User: Which surface does this minibinder cover on its target, a LytTR family DNA-binding domain-containing protein from Clostridium?

Target: MKIRLDIDSKLKDIFVDIRAPKLDKKVYEIMNLLEKERLEKLTAYRNSKIYLINIEDIYCFYTEARKVCLYTENESFYIKYTLLELEERLKGTSMIRASKGVIINMDKVLNFEQMFNGNLVVNFENGKKEYVSRRYLKNIKDYLNIGGN

Starting binder: NKKRKKLNPNGKLLSPMSMSEVMDELAEFQLYSINLAKHRGVPTKEVKKQQKVLKKEVKKAFEKDPNADITVIFTIVKDKKTGEKIGVYIITVN

Predicted structure:
């Protein structure tokens, strides 16, 4: 395997070009390594098609019908990660575990809502909402305290 | 305890909260609200002034009706006159 490094100050970001004689296990292993290290994009599935979804566009990860899913502003997808894997890989980001079945993107939160003797509710900018269970409230608190400048 | 607790359709307990329980829940919500304001670069001085007013209003509402169905929202809006981000508490009685 040859590796070529081409530094061009005109580029806005890192570009990775994989040239191989065929799509095989070695190519998939390289792609998986790059995805794991970069945590900027996820492979997602909808209607028998494959999508590469930017992490920053994701509002929420959730479980439905025993699958892990995500939604963006307008669309939903399923993924082949567990919430536990996502929580570990997205540690230190705006992605916060809000319940057993939900990870929320704090950068997409519009407001908080409290019903007395009830759950904390987060409302997203796209009009969707998610409930924060009491066991996971500490995660919200810790994120917000870390973010103070 | 002779009295049964009820759940409303939203999964919320219908039994009265003690004033101590109400104030504890409000204090927790106010903590999340002030930290959201800090995270979003909103001045906290005016938020803290509203928190004092909010505490009095919630206390008054639950003193009037221990079964009050109150929701409090904290949101950040832009002041049309100054362009400054401000935090706002909204009380809803259902």
């Amino acid at each position: 395997m040859k590796i070529r490094l081409d530094i061009d100050s005109k580029l806005k970001d890192i570009f990775v070009d994989i040239r191989a004689p065929k799509l095989d296990k070695k190519v998939y292993e390289i792609m998986n390594l790059l995805e794991k290290e970069r945590l900027e994009k996820l492979t997602a599935y909808r209607n028998s098609k494959i999508y590469l979804i930017n992490i920053e566009d994701i509002y929420c990860f959730y479980t439905e019908a025993r699958k892990v899913c995500l939604y963006t502003e307008n669309e939903s997808f399923y993924i082949k990660y567990t919430l536990l894997e996502l929580e570990e890989r997205l540690k230190g980001t705006s992605m916060i575990r809000a319940s057993k079945g939900v990870i929320i993107n704090m950068d997409k939160v519009l407001n908080f809502e409290q019903m007395f003797n009830g759950n904390l509710v987060v409302n997203f900018e796209n009009g969707k909402k998610e409930y924060v269970s009491r066991r996971y409230l500490k995660n919200i608190k810790d994120y917000l305290n870390i973010g103070g400048n | 305890n002779k009295k049964r607790k009820k759940l409303n359709p939203n999964g919320k307990l219908l039994s009265p909260m003690s004033m101590s329980e109400v104030m504890d829940e409000l204090a927790e919500f106010q903590l999340y609200s002030i930290n959201l304001a800090k995270h979003r670069g909103v001045p906290t001085k005016e938020v803290k002034k509203q928190q004092k007013v909010l505490k009095k209003e919630v206390k008054k509402a639950f003193e009037k009706d221990p079964n009050a169905d109150i929701t409090v929202i904290f949101t950040i809006v832009k002041d049309k006159k100054t362009g400054e981000k401000i935090g706002v508490y909204i009380i809803t009685v259902n």

Model: It covers an exposed strand, the following loop and a neighboring helix. The binder's first strand pairs with the target backbone at F112 and Q114, its second helix lies across target F112, L120, L137 and L144, and several binder side chains surround F116 in the target loop. Throughout, residues numbered above 100 are the target's and the rest are the binder's. All structures and binding effects here are computed predictions, not experimental measurements.

User: Each design is compared with the best so far, the reference. What do M17W and L26I do to the starting binder?

Model: They are predicted to diminish binding, so the start remains the reference. Binder M17, in a loop, touches target F116 and N117, while L26 meets F116 from the second helix. The mutant cannot be placed reliably on the target, leaving its contacts unknown. A bulky tryptophan or a beta-branched isoleucine might fit poorly around F116, but neither can be singled out.

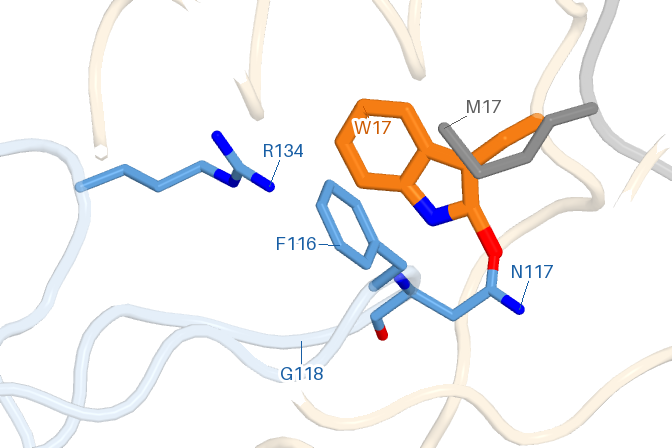
M17W near target F116, N117, G118 and R134, with the old side chain gray, the new one orange and target residues blue. Here and below, any dashes link polar atoms that lie close in one sampled model; the text follows the consensus of the predictions, so the two can differ.

User: What about L31E and Y32L in the second helix?

Model: Predicted affinity is much higher, and this design becomes the reference. L31 merely rests against target K141, whereas E31 forms a salt bridge with it. L32 keeps the tyrosine's contacts with F112, L120 and L137 but no longer reaches K141. Nearby, binder E28 gains a salt bridge to R134 and contact with L137, and V22 meets F116, although H39 loses its hydrogen bond to Y143. Either the charge pairing or a better fit of leucine in this nonpolar patch could be responsible.

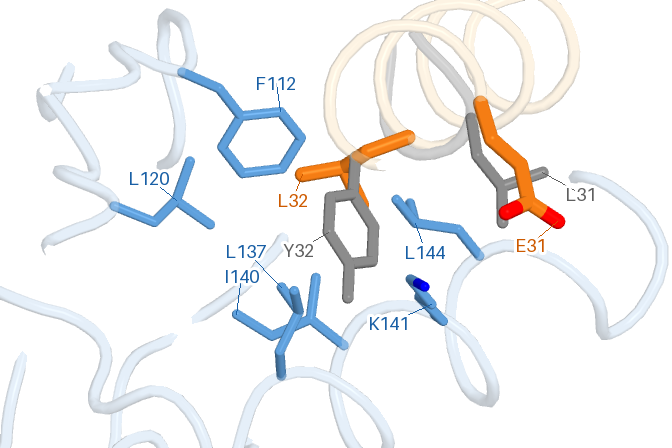
Y32L and L31E beside target F112, L120, L137 and K141.

User: How does F29L with L32Y fare?

Model: It gives a large predicted loss. In the second helix, F29 spans target F112, E113, Q114 and L120, while leucine reaches only F112 and Q114. The restored Y32 adds contact with I140 and K141, and binder E28 loses touch with L137. Plausibly, position 29 is left underfilled and position 32 crowded, though their effects cannot be separated here.

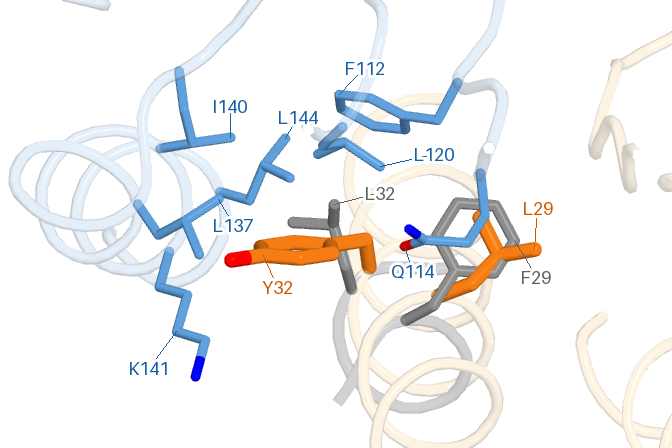
L32Y and F29L among target F112, Q114, L120, I140 and K141.

User: And M17R with H39Y?

Model: Predicted affinity is about the same, so neither mutation is kept. R17 only grazes target F116, which the methionine lies against. Y39, in the second helix, retains the histidine's contacts with Y143 and L144 and adds a hydrogen bond to Y143. Binder E25 gains a hydrogen bond to the G118 backbone, but R40 loses its bond to M106 and F62 leaves F116. These changes may offset one another.

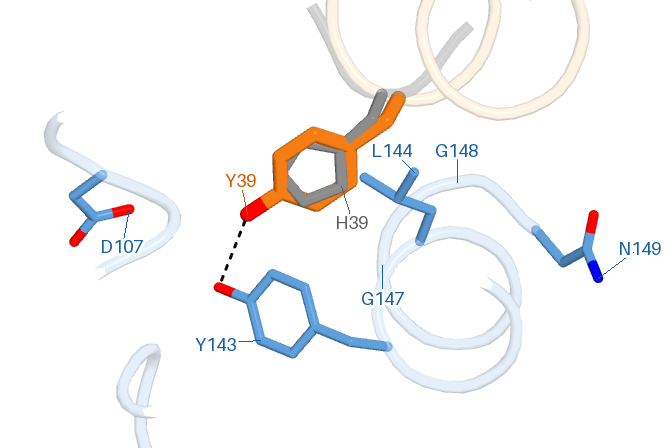
H39Y beside target Y143, L144, G147 and G148.

User: What happens when L32Y comes with F74W?

Model: The pair is predicted to diminish binding sharply. In the first strand, W74 preserves the backbone hydrogen bond to target F112. Y32 again extends to K141, while binder E28 loses its salt bridges to R134 and K141 and its contact with L137. Both designs that restore tyrosine disturb E28, suggesting that the larger ring interferes with its helical neighbor, although the tryptophan may also contribute.

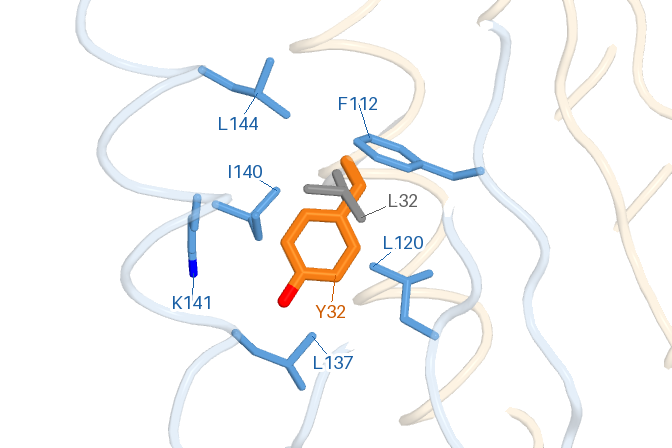
L32Y amid target F112, L120, L137 and K141.

User: What is the effect of L26V and R40Q?

Model: Predicted affinity is lower. Both sit in the second helix, where V26 still meets target F116. R40 donates hydrogen bonds to the backbone of M106 and V109, whereas the shorter glutamine only brushes V109. The salt bridge from binder E28 to R134 also disappears. Arginine's reach toward backbone carbonyls probably helps, but valine's smaller size and poorer helix preference could matter too.

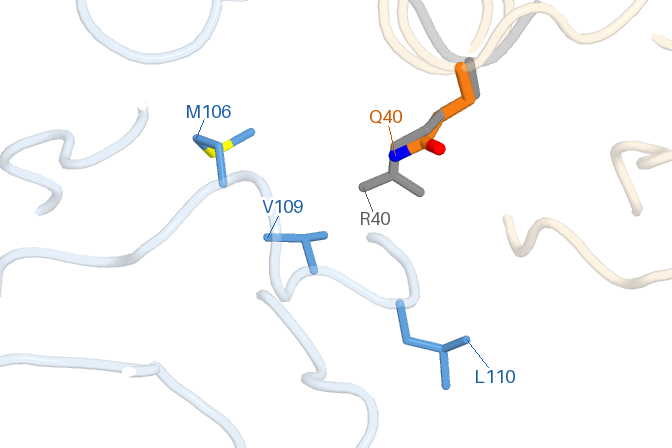
R40Q near target M106, V109 and L110.

User: How about H39F and I73Y?

Model: This design shows a predicted loss. Like histidine, F39 lies against target Y143 and L144, trading G148 for G147. On the first strand, I73 touches both N111 and E113, but tyrosine keeps only E113. Binder E28 loses its bridge to R134 and R40 its bond to M106, while E25 gains a bond to the G118 backbone. Reduced strand contact and the lost polar links are both possible causes.

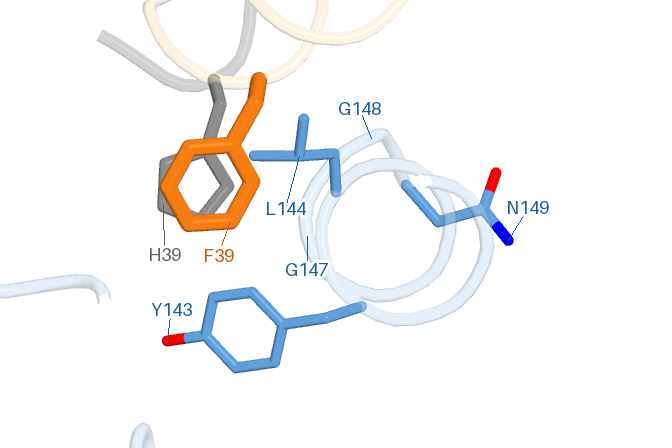
H39F alongside target Y143, L144, G147 and G148.

User: What do E28Y and F74Y do?

Model: Together they are predicted to diminish binding. From the second helix, E28 forms salt bridges with target R134 and K141. Tyrosine still touches L137 and K141 and adds a hydrogen bond to the L137 backbone, but it lacks the charge. Y74 maintains strand pairing with F112, and binder R40 loses its bond to M106. A reasonable inference is that this basic patch prefers an acidic partner, though E28Y is not tested alone.

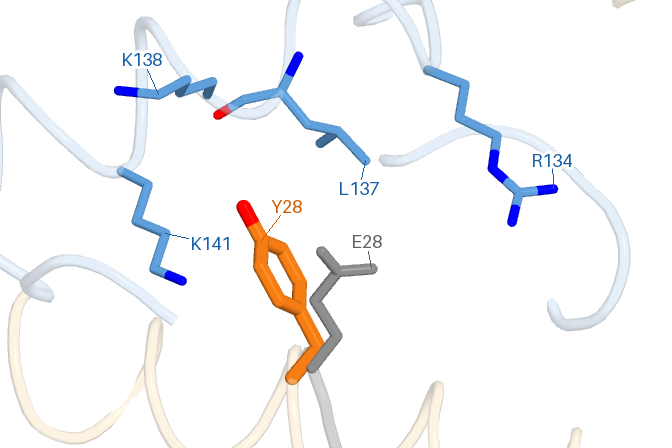
E28Y facing target R134, L137, K138 and K141.

User: And R4H together with F29R?

Model: Predicted affinity is far lower. R29 keeps the phenylalanine's contacts with target Q114 and L120, loses F112 and E113, and brings a positive charge close to R134. In the first helix, R4 has no lasting target contact and H4 just skims N119. Binder L32 also gains contact with K141. Position 29 is the likelier cause, since aromatic packing gives way to probable charge repulsion.

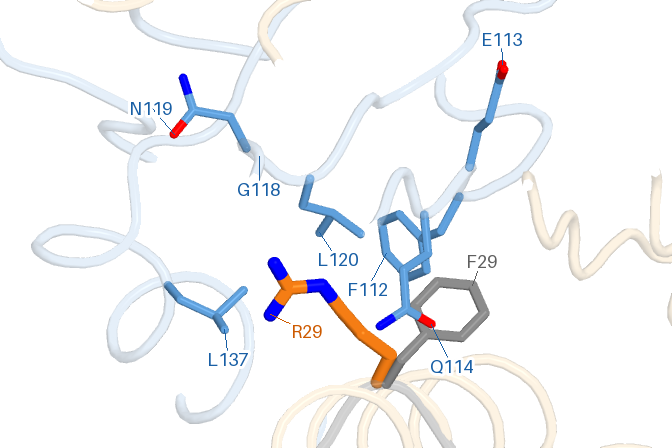
F29R among target F112, E113, Q114 and L120.

User: What comes of E25F with F74L?

Model: The result is a predicted loss. In the second helix, E25 lies against target F116, whereas F25 leans on R134, whose charge it cannot complement. L74 loses the backbone hydrogen bond to F112 and only lightly meets N111 and F112, while neighboring T75 loses N111. Leucine has the same backbone groups as phenylalanine, so the aromatic side chain may help hold the strand in place. Either mutation could carry the cost.

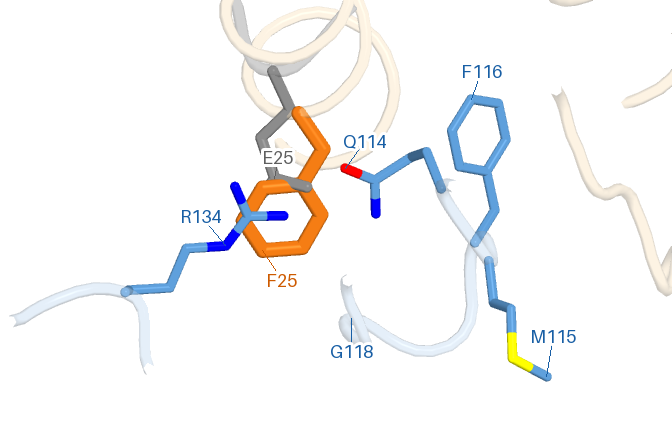
E25F near target Q114, F116, G118 and R134.

User: How does the design with F29M and R40I compare?

Model: It is predicted to diminish binding greatly. M29 touches target F112 and Q114 but gives up the ring's contacts with E113 and L120. The isoleucine side chain cannot replace arginine's hydrogen bonds to M106 and V109 and finds no stable partner. The binder shifts on the target, and its I73 loses N111. Weakening separate anchors on one helix may explain that movement.

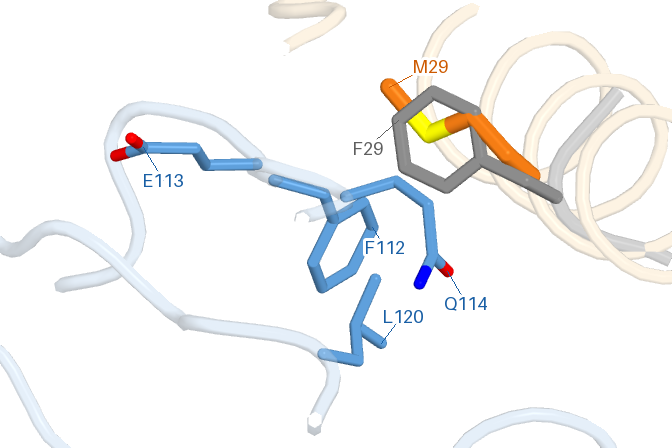
F29M beside target F112, E113, Q114 and L120.

User: What about I73K and V88T?

Model: Predicted binding is essentially unchanged, and the reference stays. K73 lies along target N111 and E113 as isoleucine does, presumably using the hydrocarbon part of its side chain. Position 88, in the second strand, makes no persistent target contact as either valine or threonine.

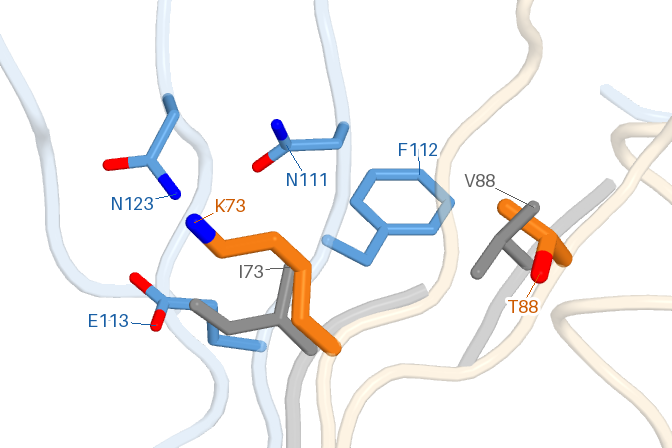
I73K and V88T, shown with target N111, F112, E113 and N123.

User: And if I73K is paired with E31S?

Model: Predicted affinity stays about level, so neither is carried forward. K73 again keeps its contacts with N111 and E113, while S31 gives up the salt bridge to K141. Binder E28 also loses its bridge to R134, and P9 gains contact with Y131. The E31 bridge therefore looks dispensable, which points indirectly to Y32L as the main source of the earlier predicted gain.

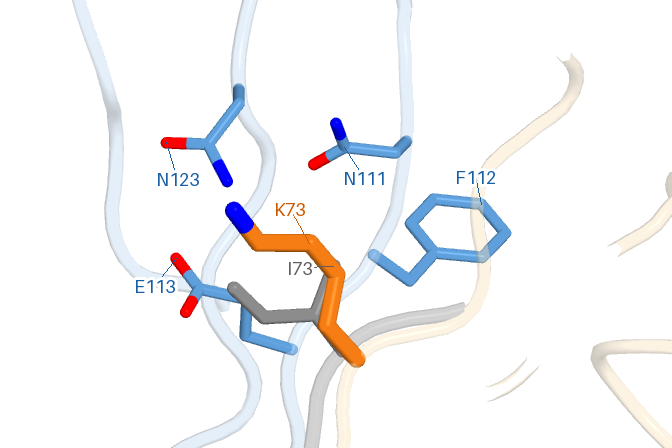
I73K next to target N111, F112, E113 and N123.

User: What do L36V and F62I do?

Model: They are predicted to boost binding, and this design becomes the reference. In the second helix, V36 touches target F112 and L144 just as leucine does. In the third helix, F62 contacts F116, but I62 has no regular contact with the target. Binder E25 gains a hydrogen bond to the G118 backbone, yet that bond also appears in designs with no predicted gain. The contacts do not readily explain this result.

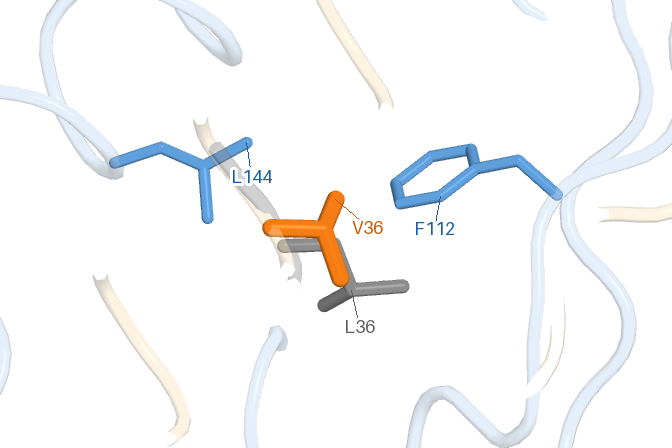
L36V against target F112 and L144.

User: How do R4F and N8M fare?

Model: There is no appreciable change in predicted affinity, and the reference stands. R4 in the first helix only grazes target Y131, and N8, in a loop, brushes M115 and N119. Neither replacement keeps a lasting contact, suggesting that these fringe positions contribute little.

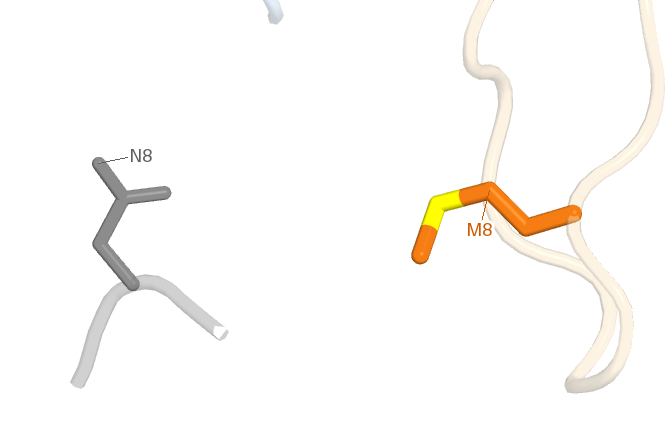
N8M, with the old binder laid onto the new pose and no target residue close enough to draw.

User: Which design is best overall?

Model: The one carrying L31E, Y32L, L36V and F62I. Its predicted affinity is much higher than that of the start, and its interface is modelled with confidence.

Its sequence: NKKRKKLNPNGKLLSPMSMSEVMDELAEFQELSINVAKHRGVPTKEVKKQQKVLKKEVKKAIEKDPNADITVIFTIVKDKKTGEKIGVYIITVN

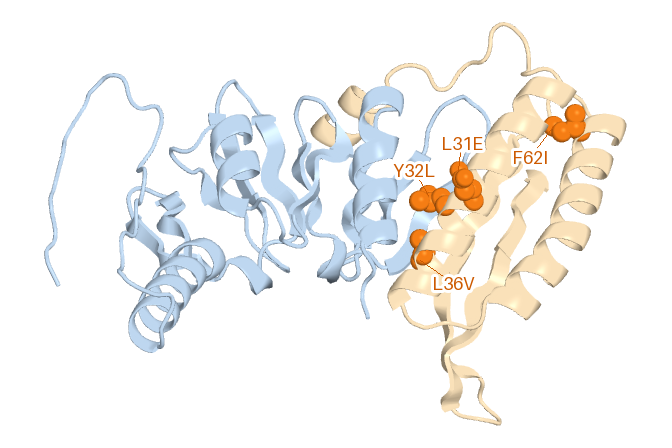
The whole final complex, with the target pale blue, the binder pale orange and side chains that differ from the start as orange spheres.

User: What does this target want from a binder?

Model: The predictions favor a helix with well-sized nonpolar side chains over target F112, L120 and L144: phenylalanine at binder position 29, leucine at 32 and a compact aliphatic residue at 36. Every design that replaces F29 or restores Y32 shows a large predicted loss, though each carries another mutation too.

Around that core, they favor glutamates at 25 and 28 facing target R134 and K141, and arginine at 40 reaching the backbone near V109. Binder M17, V22, L26, I70 and V72 enclose target F116, while V72 and F74 pair with the target strand. Serine at 31 and lysine at 73 appear tolerated.

The changes to avoid, by these predictions, are a smaller or positively charged residue at 29, tyrosine at 32, aromatic replacements for E25 or E28, a shorter side chain at 40, and mutations that loosen strand pairing at 74.